Refining an antibody against a dehydratase small subunit

The surface this antibody covers is a patchwork of short helices and loops, where exposed leucines, valines and prolines lie among glutamates and a neighbouring lysine and arginine. It belongs to the small subunit of 2,3-dimethylmalate dehydratase from Candidatus Eubacterium avistercoris, possibly just one domain of it. Nothing here was measured: every structure and outcome is a computed prediction.

The target: MKITGRVWIFGDEINTDLIFPHSALGVSPEAQCLLCMSDNRPGWAEQVQPGDILLAGKNFGTGSSRPGAAILKRLGLGGMVAESFNGLFYRNCIGYGFAAMAIDGVTEMFKEGDIAEVDYAKGSIRNLRTGEVRYGNHLSESMLESIAAGGIEGALIARGYIPKKQ

The starting antibody Fv: VH: QVQLQQSGAELARPGASVKLSCKASGYTDVLVTISWVKQRTGQGLEWIGENWLYDWDTYHNEKFRGKATLTADKSSSTAYVQLSSLTSEDSAVYFCARRELPRAIDYWGQGTLVTVSA VL: DVLMTQTPLSLPVSLGDQASISCRSSQSLLLNGGIVYLEWYLQKPGQSPKLLIYKASNRASGVPDRFSGSGSGTDFTLKISRVEAEDLGVYYCFQLLYLPLTFGGGTKLEIK

The predicted pose of the binder on its target:
């Protein structure tokens, strides 16, 4: 699984209350997408284009049980790469079908607006401006299948373990 | 270019069910919503609900709970609405509409006429 | 449910006239962060609706600049600076901040 897109760069310790702010509680899912990161980076969600790539520092996704992985996917991001993740948040990304991978030093490789090529099967990211490449932990074949099916529920439906939502 | 193809007109008896389809072509890998909208002859538009096509969530207007059931088949990029326990009040044109976030890009199907008569 | 009230229900015009259509919501469609969750649609006779305006004031791709939207909070206006024959039909406002998503009742733009 390989994606190419414009990068956005966030720092360390981006928690789920920043990803899914309090103002997003009780509104439509359309509005929730546009409120993503509105407390720490106002107006950012409106600038995101389908296929954009989120880069972040250490410990991405710490904090409450808010549905941060789902909102990032719904915003239209093609995937993300962080230096490290909260373990539960990482599993939620894969479970919702949102591609996520850890690569040390990834935010140092880019300026915002650069184009990245991310290969989740090989565990690589390349900056198309500089040609620089870094490697990290690739996604397993089962994780890649889950993402392609739209998450773990979709993968179970495709394999016949649970009924289709007809 | 994206197109939404809706299934053909339905003629049904009271108490029956019908299942309408809306197939998207031109884009298969873009995260979108598919909304369903009802319009009775000479009347306005009513939002029935929406699927987030490559997601597990479906949102229904509570007015249509038990009347309209929204489903999707992600492999064929097709959304469905099943209308149950039909009455004459269900006679309407049913549109599907596609929205691509975060930009407000939309496409509408041509509509499917459902006629319920005794 | 957010009630969307449009006025007038019918707006007769001559070609070339300016037209103005009002939409009021029962709740504010503005959240912190400045986004306004209101859209305008046109449905021409025998056709599907088509998006004209999003975020209260932004024209959708391909929409002529004679269409403009304004307003915030609960009061919104769609203006057509010079009505052309292809502008005739029913205009709907639509809110997408609260579930269920709701349309206004429509304003029919028609020739005198």
């Amino acid at each position: 699984m390989k994606i190419t897109g414009r990068v956005w760069i966030f720092g360390d310790e981006i928690n789920t209350d920043l990803i899914f702010p309090h103002s997003a509680l009780g509104v439509s899912p359309e509005a929730q997408c546009l409120l993503c990161m509105s407390d720490n980076r106002p107006g950012w969600a409106e600038q995101v284009q389908p296929g954009d790539i989120l880069l972040a520092g250490k410990n991405f996704g710490t904090g409450s049980s808010r549905p941060g992985a789902a909102i990032l996917k719904r915003l239209g991001l093609g995937g993300m790469v962080a230096e490290s993740f909260n373990g539960l948040f990482y599993r939620n990304c894969i479970g919702y079908g949102f591609a996520a991978m850890a690569i040390d030093g990834v935010t140092e490789m880019f300026k915002e607006g650069d184009i990245a090529e991310v290969d989740y099967a090989k565990g690589s990211i390349r900056n198309l401006r500089t040609g620089e490449v870094r490697y990290g932990n690739h996604l397993s074949e089962s994780m890649l299948e889950s993402i392609a099916a739209g998450g773990i529920e979709g993968a179970l439906i495709a394999r016949g373990y649970i009924p289709k939502k007809q | 270019q994206v197109q939404l193809q809706q299934s053909g007109a339905e003629l049904a008896r009271p108490g029956a069910s019908v299942k309408l389809s809306c197939k998207a072509s031109g884009y298969t890998d873009v995260l979108v919503t598919i909304s369903w909208v009802k319009q009775r002859t000479g009347q306005g538009l009513e939002w029935i609900g929406e699927n987030w096509l490559y997601d597990w969530d479906t949102y229904h207007n509570e007015k249509f709970r038990g009347k309209a059931t929204l489903t999707a088949d992600k492999s064929s990029s097709t959304a469905y609405v099943q209308l149950s326990s039909l009455t004459s009040e269900d006679s309407a044109v049913y549109f599907c509409a596609r929205r691509e976030l975060p930009r407000a890009i939309d496409y509408w199907g041509q509509g499917t006429l459902v006629t319920v008569s005794a | 449910d957010v009630l969307m009230t449009q006025t007038p229900l019918s707006l007769p015009v001559s070609l070339g006239d300016q037209a103005s259509i009002s939409c009021r919501s029962s709740q504010s469609l503005l959240l912190n962060g400045g986004i306004v969750y209101l859209e305008w649609y046109l449905q021409k006779p025998g056709q599907s609706p088509k998006l004209l305006i999003y975020k209260a004031s932004n024209r959708a791709s391909g929409v002529p600049d004679r269409f403009s939207g304004s307003g915030s909070g609960t009061d919104f206006t769609l203006k057509i600076s010079r009505v052309e024959a292809e502008d005739l039909g029913v205009y709907y406002c639509f809110q997408l901040l609260y579930l269920p998503l709701t349309f206004g009742g429509g304003t029919k733009l028609e020739i005198k």

Numbering is sequential along each chain. Residues marked heavy or light are the antibody's, and unmarked ones are the target's. Each mutant is made from the running best and compared with it, beginning with the starting design.

Q: What does heavy Y54L/E100K/L101E with light I35V do?

A: Predicted binding is essentially unchanged. Heavy Leu54 keeps the hydrogen bond to Lys73, which uses the antibody's backbone and so need not depend on tyrosine. Heavy Lys100 gains contact with Pro50, and heavy Glu101 lies against Glu30, an unpromising pairing of acids. The shorter light Val35 only grazes Leu34 and Glu46, where isoleucine packed. Gains and losses may cancel, and the starting design stays.

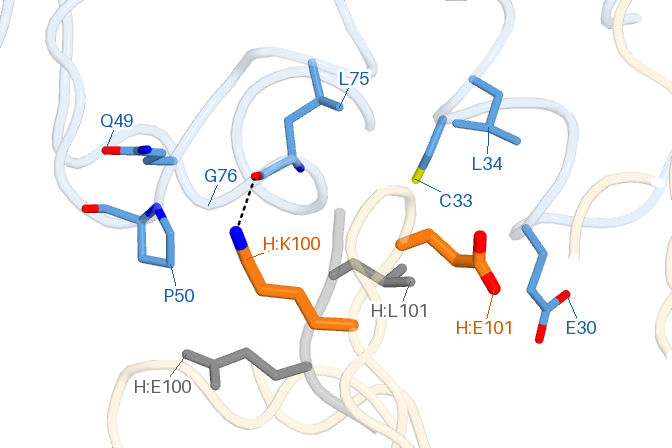
Heavy L101E/E100K near Glu30, Cys33 and Pro50, with old side chains gray, new ones orange and target residues blue. These views use one predicted model apiece and draw its polar contacts as dashes; some don't hold up in repeat predictions, and the text doesn't count them.

Q: How does heavy Y59M/P102W fare?

A: The pair is predicted to be tolerated, without displacing the running best. Heavy Met59 still touches Pro29 but gives up the tyrosine's packing and hydrogen bond with Arg74. Heavy Trp102 trades the proline's contact with Val48 for Cys33, Leu34, Glu46 and Leu75. That largely nonpolar patch should suit a greasy side chain, perhaps offsetting the loss.

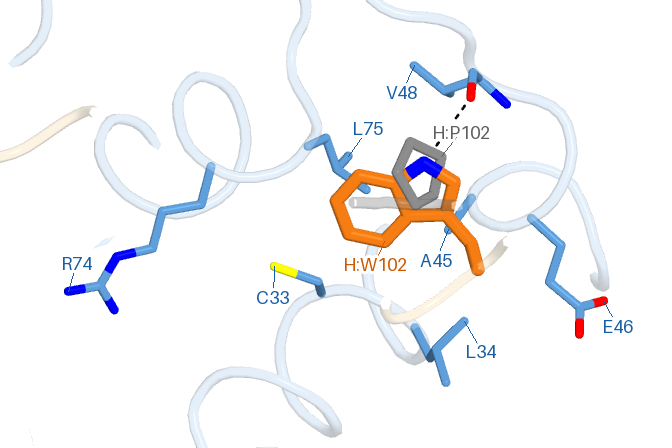
Heavy P102W with Cys33, Leu34, Glu46, Val48 and Leu75.

Q: What about heavy L31I/E50G/R103S with light L99M?

A: Predicted binding is reduced, and the mutant is dropped. Heavy Ile31 keeps Arg74 and adds Gly76, while heavy Gly50 removes an acid close to Glu30. However, heavy Ser103 loses the arginine's contact with Gln49, light Met99 lets go of Pro29, and the tryptophans at heavy 52 and 56 shed some packing. These scattered losses may outweigh the relief from repulsion.

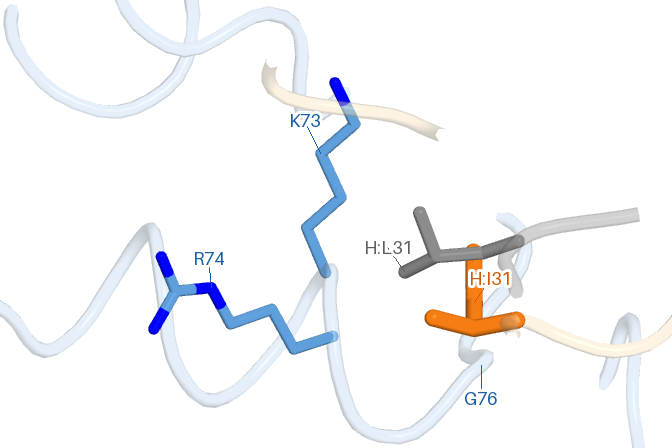
Heavy L31I beside Lys73, Arg74 and Gly76.

Q: What follows from heavy W52F/Y54A/D55G with light Y98D?

A: Predicted binding is about level, so nothing is carried forward. Heavy Phe52 contacts Lys73 and Arg74 but loses the tryptophan's reach to Pro29, Glu30 and Cys33. Heavy Gly55 forfeits a salt bridge to Arg74, light Asp98 slips off Val27, and heavy Ala54 keeps the backbone bond to Lys73. Despite small gains elsewhere, the contacts do not explain why this costs so little.

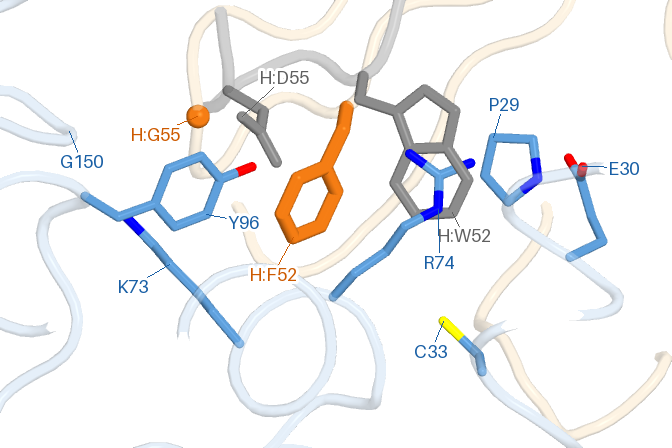
Heavy W52F/D55G with Pro29, Glu30, Cys33, Lys73 and Arg74.

Q: What is the effect of light Y37L/L97M?

A: It is predicted to be advantageous, and this mutant becomes the running best. Light Leu37 covers Ala31 and Leu34 as the tyrosine did. Light Met97 loses packing on Val27 but preserves the backbone hydrogen bonds to Ser28. The gain appears nearby, where light Leu31 now settles against Ala31 and Leu34. A snugger fit over this nonpolar helix face is plausible, though neither replacement can be credited alone.

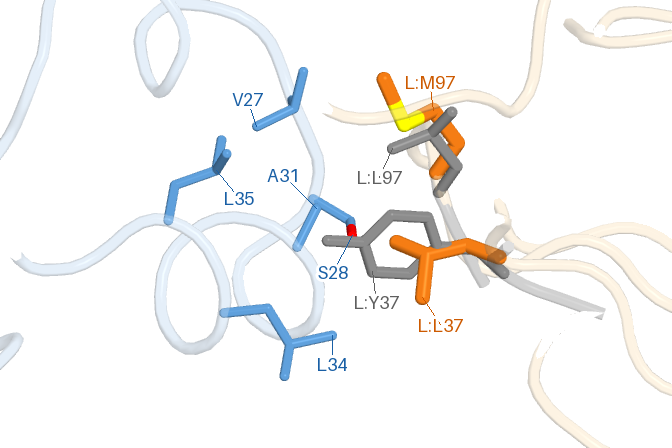
Light L97M/Y37L with Val27, Ser28, Ala31 and Leu34.

Q: How does light I35K/L101R compare?

A: This pair is predicted to be damaging and is not kept. Light Lys35 forms a salt bridge with Glu46, and both light Arg101 and heavy Arg99 pair with Glu30. Yet the lysine abandons the isoleucine's packing on Leu34, and heavy Trp52 loses Cys33. Charged groups must shed water to enter an interface, so the new bridges may not repay that cost and the lost packing.

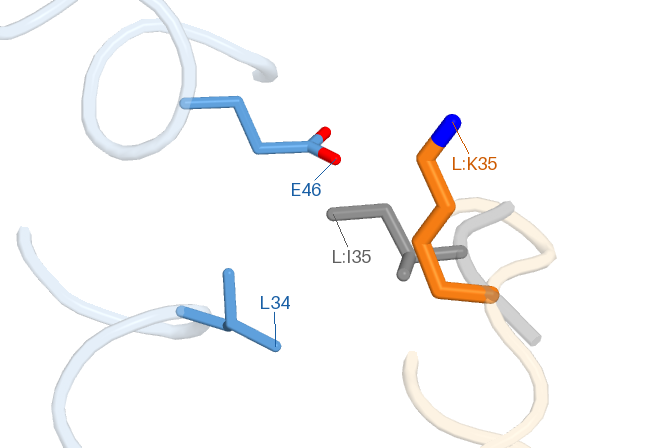
Light I35K beside Leu34 and Glu46.

Q: What happens with heavy T58L and light N32S?

A: Predicted binding hardly moves, and the running best stands. Heavy Leu58 merely brushes Lys165 and Gln166, where threonine had no steady contact. Light Ser32 loses the asparagine's hydrogen bond to Ser23. Both positions seem peripheral, and water can readily stand in for an exposed hydrogen bond.

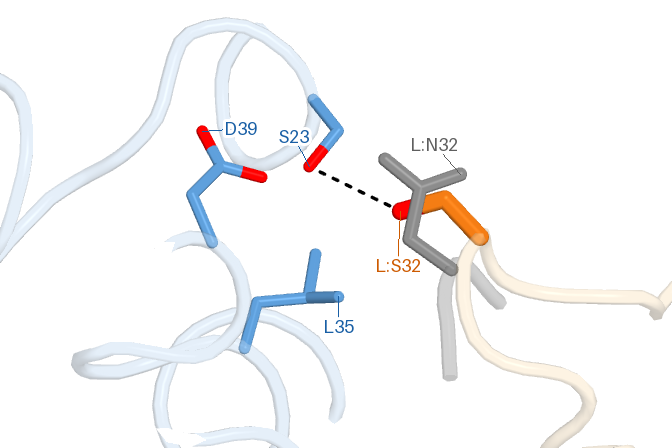
Light N32S near Ser23, Leu35 and Asp39.

Q: And heavy W52F/P102Y?

A: These replacements are predicted to be tolerated, with no gain to keep. Heavy Phe52 holds Pro29 and Arg74 but releases Glu30 and Cys33. Heavy Tyr102 touches Cys33 and Leu34, whereas proline touches Leu34 and Leu75 in the running best. Coverage of Cys33 thus passes between loops, which may explain the even result.

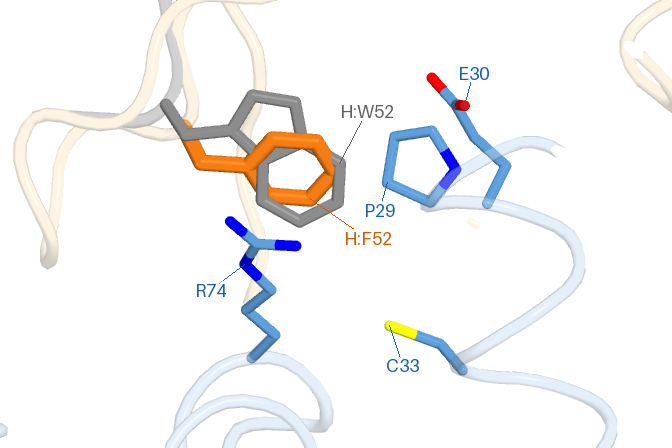
Heavy W52F with Pro29, Glu30, Cys33 and Arg74.

Q: What comes of heavy W56Y with light L96M?

A: Predicted binding is much the same, so the running best remains. Heavy Tyr56 rests on Gly154 just as tryptophan did, suggesting that either flat ring fits there. Light Met96 retains the backbone bond to Ser28 and adds contact with Glu30, while light Leu37 loses Leu34.

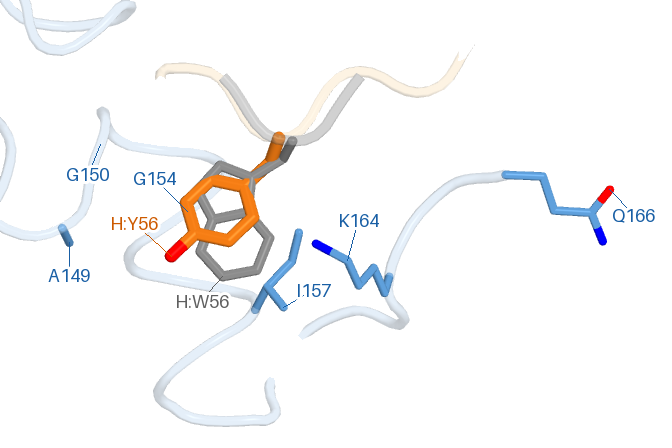
Heavy W56Y near Gly150, Gly154 and Ile157.

Q: How does heavy Y54H/Y59R/L101Y with light Y98D perform?

A: Predicted binding is sharply reduced, and the mutant is discarded. Heavy Arg59 puts a positive charge beside Arg74, where tyrosine packed and hydrogen bonded. Methionine lost those contacts in a tolerated mutant, so repulsion is the likelier culprit, although it is not isolated. Light Asp98 again leaves Val27, and packing on Pro29 and Leu34 thins. Heavy His54 adds contact with Arg74, and heavy Tyr101 adds Cys33 and a bond to the Glu30 backbone, but the larger ring could also crowd its neighbours.

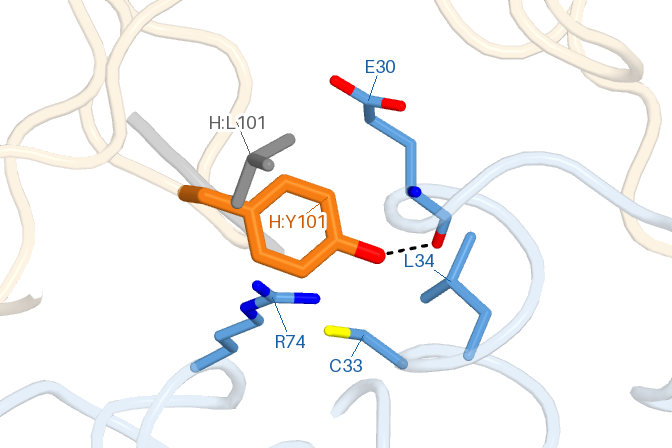
Heavy L101Y with Glu30, Cys33, Leu34 and Arg74.

Q: What does heavy L31R/L101V/P102I with light L101Y bring?

A: Predicted binding is improved, making this the new running best. Heavy Arg31 leaves the leucine's place on Arg74, lies along Pro50, Leu75 and Gly76, and hydrogen bonds to the backbone of Val48 and Leu75. Arginine is well suited to donating such bonds to carbonyl oxygens. Heavy Val101 adds Cys33 to its Glu30 contact, and heavy Ile102 extends the proline's coverage to Cys33 and Glu46. Light Tyr101 packs on Ser28, and heavy Glu50 no longer sits close to Glu30. Any of these could contribute.

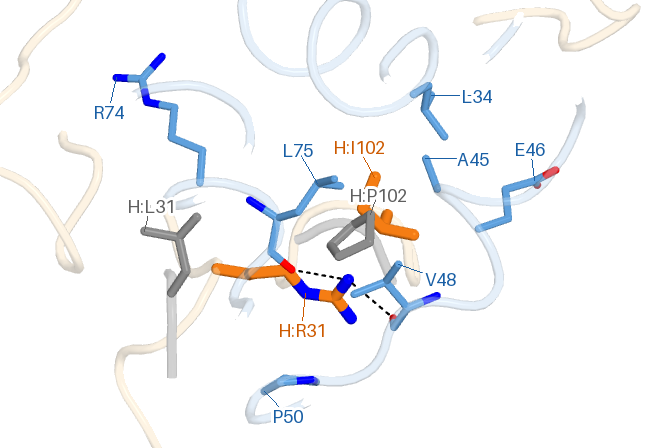
Heavy L31R/P102I with Leu34, Glu46, Val48, Pro50 and Leu75.

Q: Where does heavy W52Y/D55Y with light K55N/L96N lead?

A: The combination is predicted to be damaging and is set aside. Heavy Tyr55 and light Asn55 give up salt bridges to Arg74 and Glu46, respectively. Heavy Tyr52 retains only Arg74, and heavy Glu50 is again close to Glu30. New hydrogen bonds, from heavy Tyr55 to the Lys73 backbone and light Asn96 to Glu30, apparently cannot compensate. Heavy Asp55 was lost in a tolerated mutant earlier, so the damage may be cumulative.

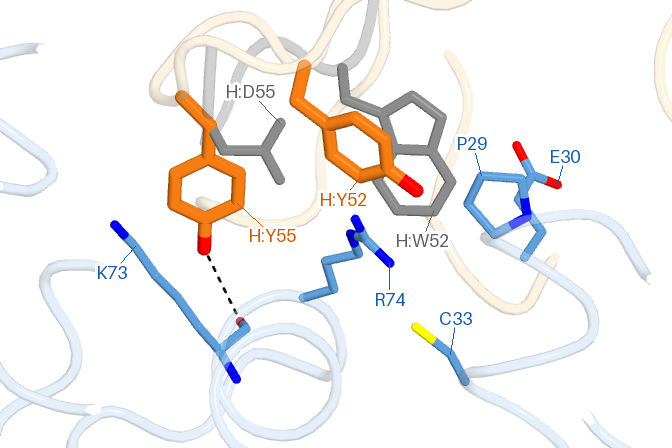
Heavy W52Y/D55Y with Pro29, Glu30, Lys73 and Arg74.

Q: What about heavy R103E with light Y98I?

A: Predicted binding is effectively unchanged, and neither replacement is adopted. Heavy 103 only skims Gln49 before and after, probably explaining why reversing its charge matters little. Light Ile98 packs on Val27 as tyrosine did, so that contact needs no aromatic ring.

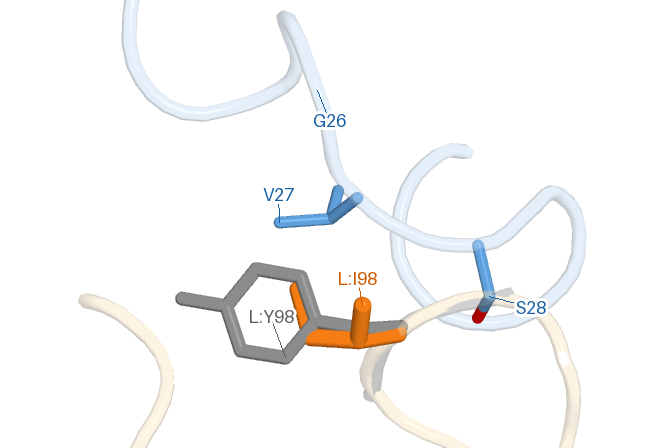
Light Y98I beside Gly26, Val27 and Ser28.

Q: How does heavy W52Y/Y54R with light N32S/A60F turn out?

A: It is predicted to be tolerated, leaving the running best in place. This time heavy Tyr52 keeps Pro29 and Arg74 and hydrogen bonds to Glu30, so tyrosine alone is unlikely to explain the earlier drop. Heavy Arg54 reaches beyond Lys73 to Gly76 and the Leu77 backbone, without net benefit. Light Ser32 stays marginal, and light Phe60, like alanine, makes no lasting contact.

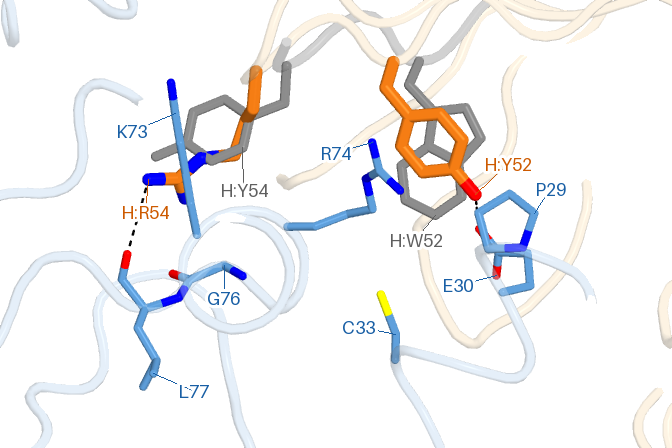
Heavy W52Y/Y54R with Pro29, Glu30, Lys73, Arg74 and Leu77.

Q: What results from heavy Y54I/D57W?

A: Predicted binding shows no clear change, and the running best is retained. Heavy Ile54 keeps the tyrosine's packing on Lys73, adding a backbone bond to it and contact with Arg74. Heavy Trp57 exchanges the salt bridge to Arg74 for a hydrogen bond to the target's Tyr96 and packing on Lys165, seemingly an even trade.

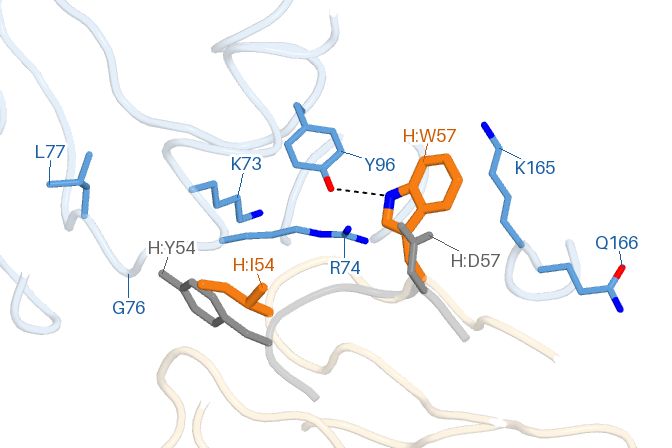
Heavy D57W/Y54I with Lys73, Arg74, Tyr96 and Lys165.

The best design overall carries heavy L31R/L101V/P102I and light Y37L/L97M/L101Y. Its interface is confidently modelled, and its predicted binding is greatly improved over the start.

The final sequence: VH: QVQLQQSGAELARPGASVKLSCKASGYTDVRVTISWVKQRTGQGLEWIGENWLYDWDTYHNEKFRGKATLTADKSSSTAYVQLSSLTSEDSAVYFCARREVIRAIDYWGQGTLVTVSA VL: DVLMTQTPLSLPVSLGDQASISCRSSQSLLLNGGIVLLEWYLQKPGQSPKLLIYKASNRASGVPDRFSGSGSGTDFTLKISRVEAEDLGVYYCFQLMYLPYTFGGGTKLEIK

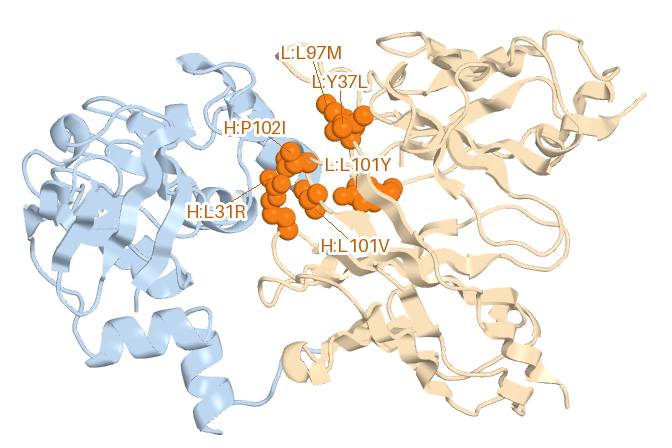
The final complex, with the target pale blue, the antibody pale orange and side chains that differ from the start as orange spheres.

For this target, the predictions favor nonpolar cover over Ala31, Cys33, Leu34 and Leu75, supplied by aliphatic side chains at heavy 101 and 102 and light 31, 35 and 37. They favor an arginine at heavy 31 reaching the backbone of Val48 and Leu75, and a light chain loop whose backbone, at 96 and 97, bonds to Ser28. Because the gains came in groups, individual contributions remain uncertain.

Around Arg74, the favored arrangement is aromatic rings at heavy 52 and 59 with acids at heavy 55 and 57, although either acid can go in some combinations. Heavy Arg99 and light Lys55 complement Glu30 and Glu46. Heavy 54 accepts varied side chains, and heavy 58 and light 32 appear permissive. The predictions argue against placing a positive charge at heavy 59, trading packing on Leu34 for extra salt bridges, or removing the bridges to Arg74 and Glu46 together.